The starting design was a 64-residue minibinder with two helices, set against a DUF2442 domain-containing protein from Gammaproteobacteria.

Target: MLKIIDVDWESGYELELEFSDGFRGIADLTAIFETEAFSQVDSFTEFSLEGTYIDWGVAEISATKLRQLAEEQGKYLEAKERAISPDDIEAVLKQAAWDSITLNRPDILQAAIRGYIEEYGVQNVQLKTNLKSRPSIYKALSPHTSPKFDTLVQLAHGALAVKAENEAFSQ

Starting design: MILKNGLNLPGFIILLLRYIRKKIALKKKIKKSGGEEQEKYRIKLKQTNKKIIQLMDDYVEASQ

Here is the predicted structure of the unmutated complex.
Amino acid sequence: MLKIIDVDWESGYELELEFSDGFRGIADLTAIFETEAFSQVDSFTEFSLEGTYIDWGVAEISATKLRQLAEEQGKYLEAKERAISPDDIEAVLKQAAWDSITLNRPDILQAAIRGYIEEYGVQNVQLKTNLKSRPSIYKALSPHTSPKFDTLVQLAHGALAVKAENEAFSQ
Amino acid sequence: MILKNGLNLPGFIILLLRYIRKKIALKKKIKKSGGEEQEKYRIKLKQTNKKIIQLMDDYVEASQ
């Protein structure tokens, strides 16, 4: 199912779109916003991203229609240049840790660690730690918890160790 | 875990970090601009903040 990962307003009636299949493009909605169906929208920039559609409250446009417009209008964009690849767990954890500190939001680092533990396997990561209970690991990584620093460090280290082991198998 | 927008957790983290970078950059642009240009950046910042909130809410909901 085609989903919209991200939408940005650029100017006028143009939206920059990124889709779940990696496609990026700009859709110009001028013609759509001249129709009666969209006549009651007060502000073009006041929209919500709902995954499969963009919502202005009184009117909405599907991901499929937006994709069709971007392709018909020929407004393709190159893939975003990334400073950090999701495969580079060290870079991701470094940035997430720094952002957690500078924004006073421990949930950023916690979410990053949970993401890699789930990707590599909770069981695999646990084996690289002295933590004995999978339920306690999931609880420590819940969005509204304050885990001990030792626990958080062990989980992050365990994820790094699993990644290193996986790379050794690939060599 | 798959979020409402189709991302797995590593994809979610990358998007979250991207939004944080955009927020920081927009705050700098607002300080260095005025008039219509500054208003454009303020609109984009409002949208970026809304995206961060929604993305974390989706993550919390999916975690339950």

The binder's first helix laid Ile13, Leu16, Leu17 and Ile20 against a largely nonpolar face of the target's helices. Its second ran from the target's Trp9 to Pro143, forming salt bridges along the way. All structures were modeled, and all binding outcomes were predictions from those models, not measurements. Each design made replacements in the template, the best binder so far, and was compared with it.

## Design 1

The binder's Leu3 went to Ala and Leu15 to His. They had only grazed the target's Lys3 and Ile5, respectively. The design was predicted to bind far worse. No reliable pose emerged, and such light contacts did not explain the loss.

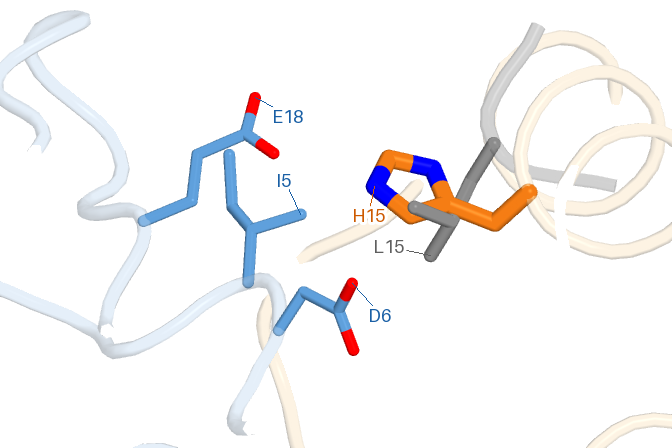
Leu15 to His near target Ile5, Asp6 and Glu18, with the old side chain gray, the new one orange and target residues blue. These views use one predicted model apiece and draw its polar contacts as dashes; the text follows the consensus of the predictions, so the two can differ.

## Design 2

Leu15, beside the target's Ile5, went to Val, and Leu16, which packed on its Ile108, to Gln. Predicted affinity fell sharply. Val15 made no lasting contact, Gln16 only brushed the target's Ala111, and neighboring packing loosened. A polar amide probably suited this nonpolar patch poorly.

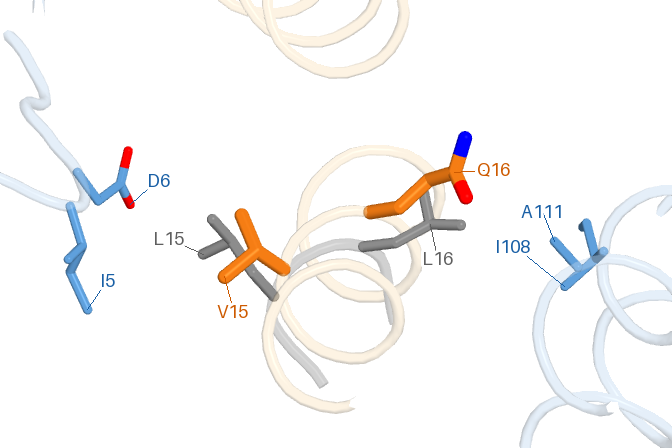
Leu15 to Val and Leu16 to Gln, with target Ile5, Asp6, Ile108 and Ala111.

## Design 3

Tyr59 went to Phe and Ser63 to Gln. The tyrosine had rested on the target's Ala111, Arg114 and Pro143, with the serine skimming the last two. The pair underperformed badly in silico. Both new residues merely grazed Arg114, suggesting that the tyrosine's hydroxyl or the serine's small size had helped seat this end.

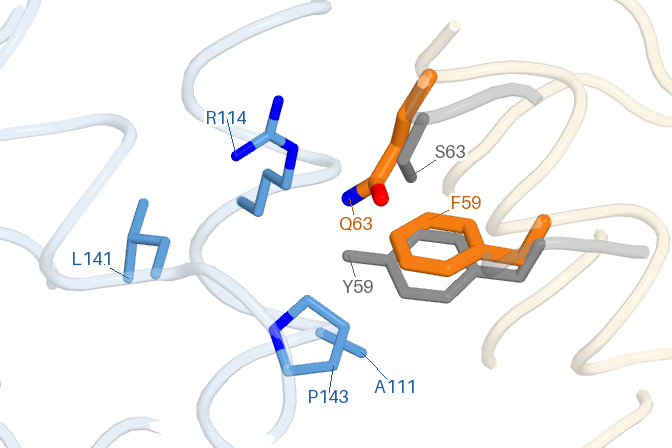
Tyr59 to Phe and Ser63 to Gln, with target Ala111, Arg114, Leu141 and Pro143.

## Design 4

Lys4, whose backbone hydrogen-bonded to the target's Lys3, went to Asp, and Met56, which packed on its Asp107, to Asn. The replacements were expected to reduce affinity greatly. The backbone bond survived, but Asn56 hardly reached the target's Arg105. Losing methionine's long nonpolar side chain may have loosened the interface.

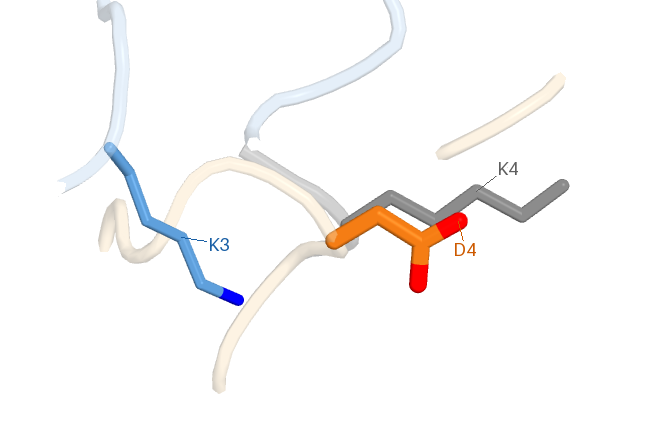
Lys4 to Asp, with target Lys3.

## Design 5

Lys22 went to Glu and Lys40 to Arg. Lys22 had formed a salt bridge with the target's Asp8 but lay near its like-charged Lys80; Lys40 had packed on Trp9 and bonded to the Glu10 backbone. Predicted affinity rose, and this became the template. Glu22 made no steady contact, Arg40 stayed on Trp9, and the binder's first helix rearranged its packing. Relief of repulsion from Lys80 may have helped, though neither replacement was tested alone.

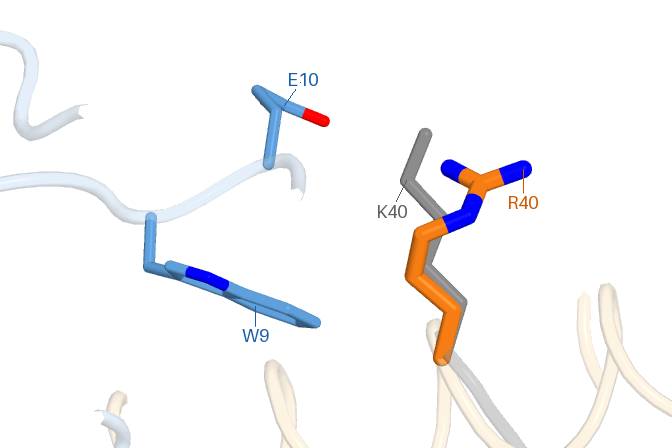
Lys40 to Arg, with target Trp9 and Glu10 and the old binder overlaid on the new pose.

## Design 6

Leu7, lying on the target's Ile5, went to Gly, and Leu16, now on its Ala111, to Tyr. The design was predicted to bind much worse. Tyr16 touched the target's Ile108, Ala111 and Ala112 and gained a hydrogen bond, while Gly7 lost contact. The missing leucine or an awkwardly large ring could have outweighed those gains.

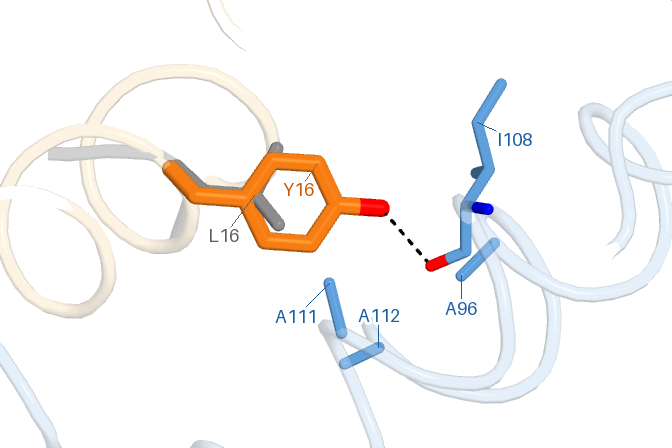
Leu16 to Tyr, with target Ala96, Ile108, Ala111 and Ala112.

## Design 7

Leu17 went to Tyr and Ile53 to Met. The leucine had sat among the target's Ile84, Ala112 and Tyr116, the isoleucine on its Leu103. Predicted affinity was essentially unchanged, so the template stayed. Tyr17 added the target's Val92, Gly115 and backbone hydrogen bonds, and Met53 added Arg105, but bonds to His144 disappeared. The pocket apparently had room for a ring.

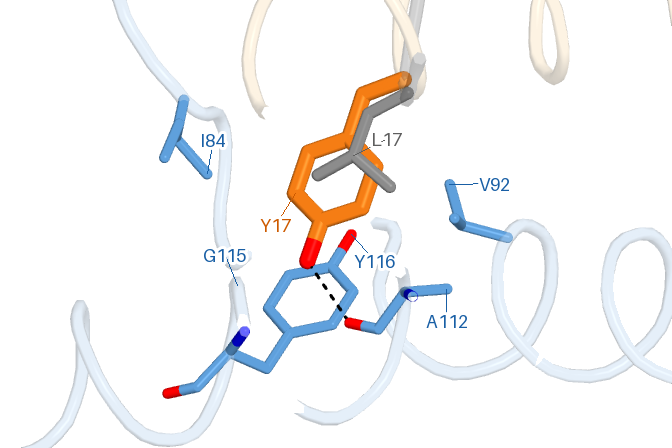
Leu17 to Tyr, with target Ile84, Val92, Ala112, Gly115 and Tyr116.

## Design 8

Leu16, on the target's Ala111, went to Phe, and Arg18, salt-bridged to its Asp6 and Glu18, to Gln. The design heavily underperformed in silico. The pose shifted, with Phe16 on the target's Ile108 and Gln18 hydrogen-bonded to Arg82. That bond probably could not replace the salt bridges, and the ring may have fitted poorly.

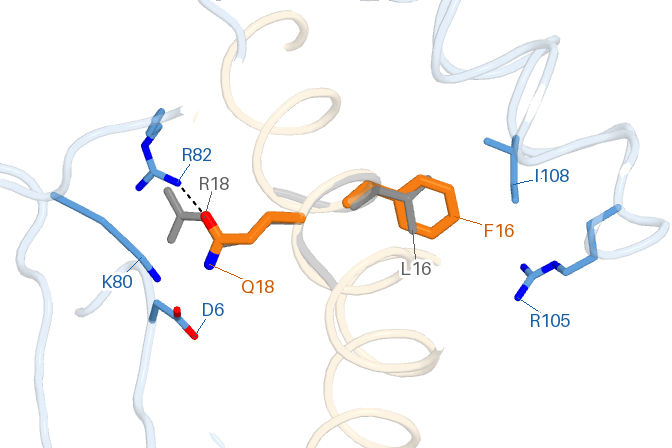
Leu16 to Phe and Arg18 to Gln, with target Asp6, Lys80, Arg82, Arg105 and Ile108 and the old binder overlaid on the new pose.

## Design 9

Tyr19, hydrogen-bonded to the target's Asp6, went to Asn, and Lys23, salt-bridged to its Asp99, to Asp. Predicted affinity fell. Neither new residue held a contact. Asparagine was probably too short, and aspartate would have repelled the lysine's former partner.

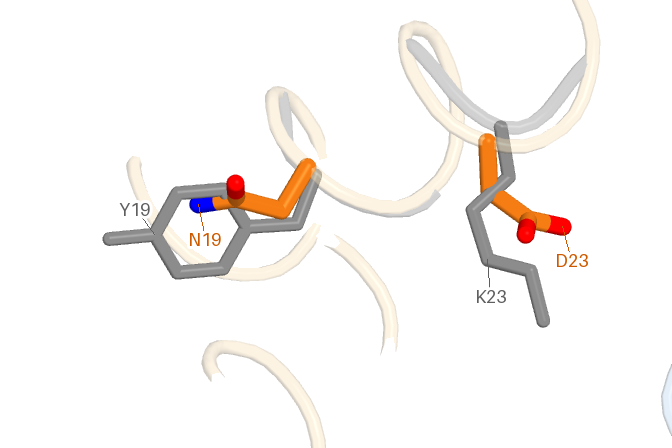
Tyr19 to Asn and Lys23 to Asp, with the old binder overlaid on the new pose and no target residue near enough to draw.

## Design 10

Leu17, among the target's Ile84, Ala112 and Tyr116, went to Phe, and Gln54, which skimmed its Leu49 and Glu50, to Arg. The pair outperformed the template in silico and took its place. Phe17 extended the packing to the target's Val92 and Gly115, while Arg54 formed a salt bridge with Glu50. Filling the pocket without burying a hydroxyl may have helped, as may the new charge pair.

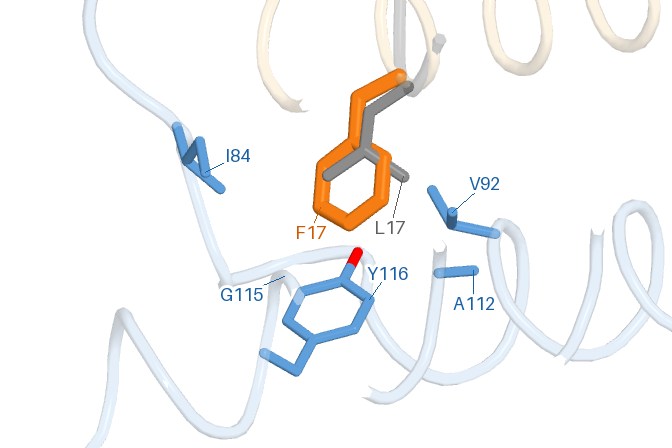
Leu17 to Phe, with target Ile84, Val92, Ala112, Gly115 and Tyr116.

## Design 11

Lys27, grazing the target's Gln95 and Trp98, went to Ile, and Lys50, bonded to its Phe47 backbone, to Ala. The design was predicted to bind about as well and was not carried forward. Ile27 still brushed Gln95, while Ala50 lost contact, suggesting that the hydrogen bond was dispensable.

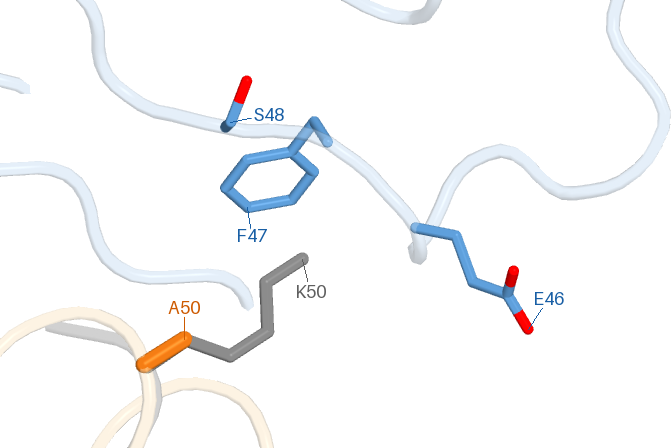
Lys50 to Ala, with target Glu46, Phe47 and Ser48.

## Design 12

Ile13 went to Ala and Tyr59 to Thr. The isoleucine had packed on the target's Ile84 and Gly115; the tyrosine had bonded to its Arg114 and rested on Pro143. The replacements were expected to reduce affinity. Ala13 retained only Ile84 and Thr59 only Pro143, so the shorter side chains probably covered too little surface.

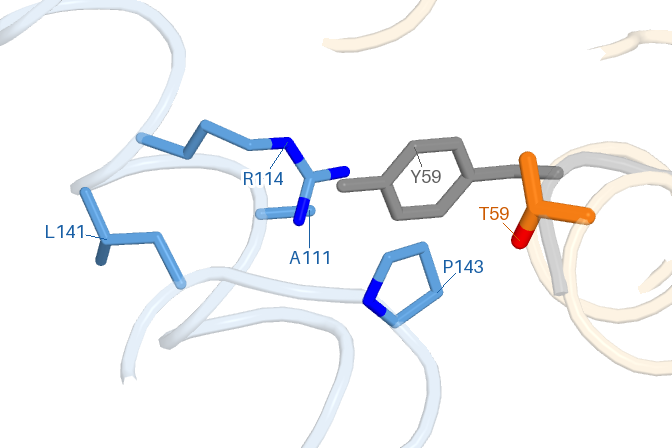
Tyr59 to Thr, with target Ala111, Arg114, Leu141 and Pro143.

## Design 13

Ile13, on the target's Ile84 and Gly115, went to Gln, and Arg54, salt-bridged to its Glu50, to Lys. Predicted affinity held level, and the template was kept. Gln13 retained Gly115, and Lys54 lay against Glu50 without a salt bridge. Both positions seemed to tolerate another fairly long side chain.

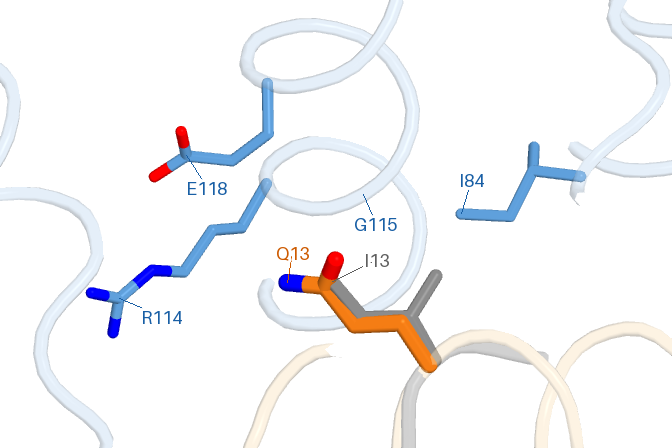
Ile13 to Gln, with target Ile84, Arg114, Gly115 and Glu118.

## Design 14

Arg21 went to Gln and Lys23 to Leu. They had formed salt bridges with the target's Asp88 and Asp99, respectively, and the arginine had also touched Ser85 and Val92. The design was predicted to bind worse. The pose moved, leaving Gln21 barely on the target's Gln95 and Leu23 without a partner. The two charges had probably anchored the helix.

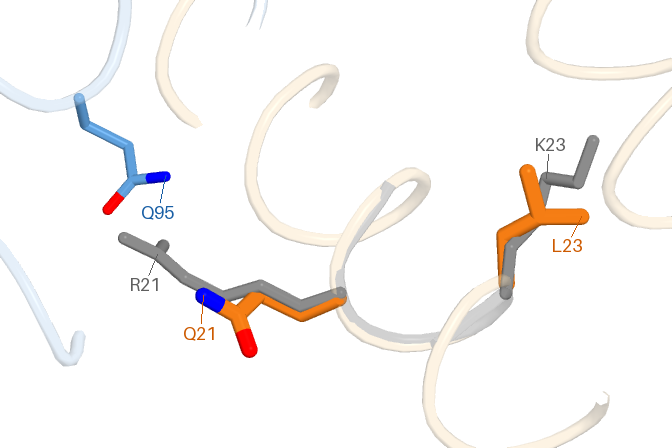
Arg21 to Gln and Lys23 to Leu, with target Gln95 and the old binder overlaid on the new pose.

## Design 15

Ile20, nestled against the target's Val92, Gln95 and Ala96, went to Tyr, and Asn49, on its Leu103, to Arg. Predicted affinity fell steeply. Tyr20 lay instead against the target's Leu103 and Arg105, and Arg49 found no stable partner. The ring was probably too bulky for the isoleucine's site.

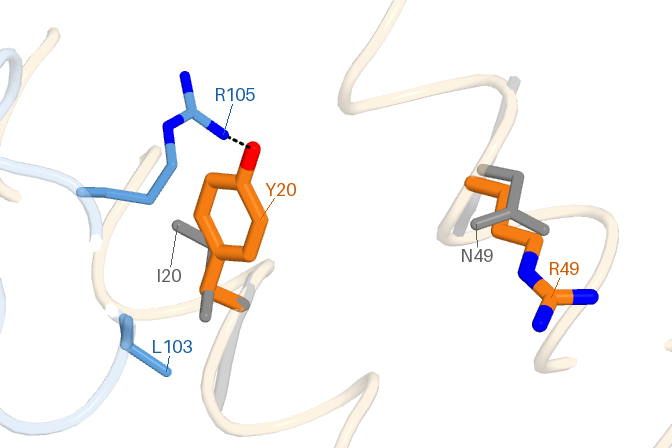
Ile20 to Tyr and Asn49 to Arg, with target Leu103 and Arg105 and the old binder overlaid on the new pose.

## Design 16

Arg18 went to Tyr and Lys46 to Val. They had formed salt bridges with the target's Glu18 and Glu46, respectively. The design underperformed in silico. In a shifted pose, Tyr18 bonded to the target's Lys80 and packed on Arg82, while Val46 lost contact. The charge pairs were apparently worth more than these new contacts.

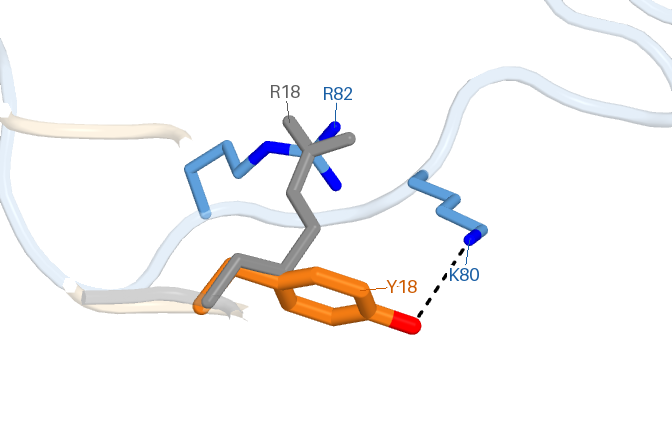
Arg18 to Tyr, with target Lys80 and Arg82 and the old binder overlaid on the new pose.

## Design 17

Leu7, on the target's Ile5, went to Tyr, and Ile24, on its Ala91 and Gln95, to Leu. The pair was expected to reduce affinity substantially. Leu24 kept both partners, but Tyr7, like glycine earlier, lost Ile5. That made position 7 the likelier cause.

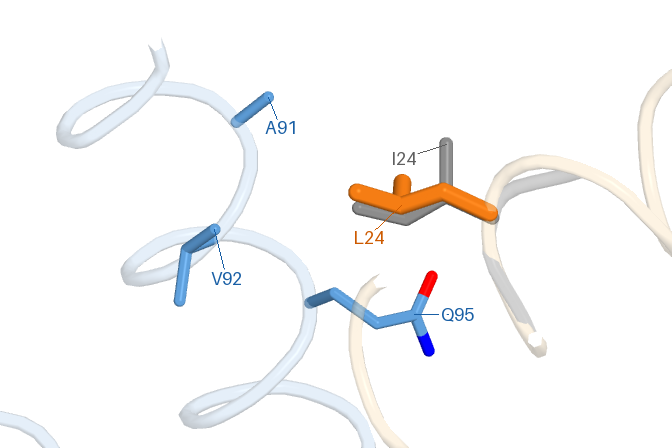
Ile24 to Leu, with target Ala91, Val92 and Gln95.

## Design 18

Lys4, backbone-bonded to the target's Lys3, went to Arg, and Val60, which packed on its Pro143 and bonded to His144, to Ala. Predicted affinity hardly moved, and the template stood. Both backbone bonds persisted, perhaps explaining the tolerance, although the valine's packing and the bond from binder Tyr59 to target Arg114 were lost.

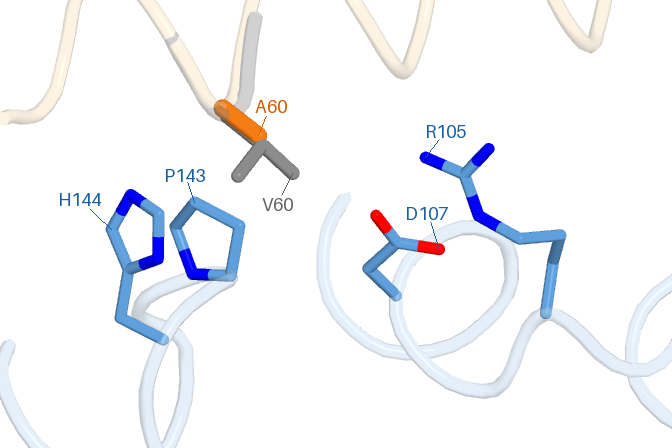
Val60 to Ala, with target Arg105, Asp107, Pro143 and His144.

## What the predictions favored

Design 10 was the best overall, carrying Leu17 to Phe, Lys22 to Glu, Lys40 to Arg and Gln54 to Arg. It was predicted to bind far better than the start, with a confidently modeled interface.

Final design: MILKNGLNLPGFIILLFRYIREKIALKKKIKKSGGEEQERYRIKLKQTNKKIIRLMDDYVEASQ

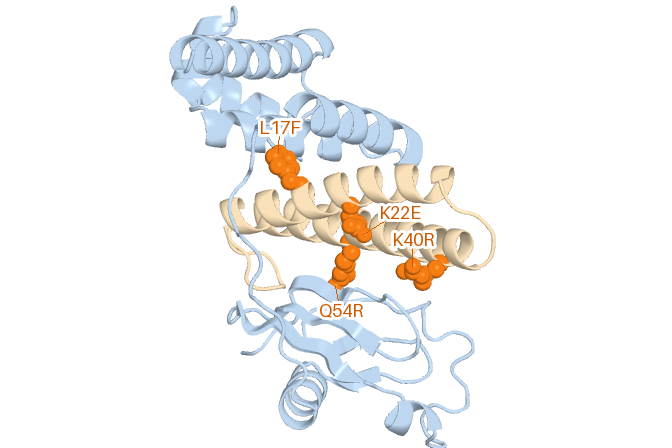
The final complex, with the target pale blue, the binder pale orange and side chains that differ from the start as orange spheres.

Because replacements came in pairs, individual preferences remained inferences. The predictions favored a nonpolar center on the binder's first helix: Phe17 in the target's pocket between Ile84 and Tyr116, flanked by aliphatic Leu16 and Ile20. They also favored keeping binder Leu7 and Leu15 near target Ile5 and Asp6, Met56 on Ile108, and Tyr59 by Arg114 and Pro143.

Around that center, the models preferred positive binder residues facing target acids: Arg18 with Glu18, Arg21 with Asp88, Lys23 with Asp99, Arg40 with Glu10, Lys46 with Glu46, and Arg or Lys at 54 by Glu50. Position 22, near the target's Lys80, appeared better without a positive charge. The changes to avoid were rings at binder positions 16 and 20, short or polar substitutes for Leu16 and Met56, and loss of the charges at 18, 21 and 23.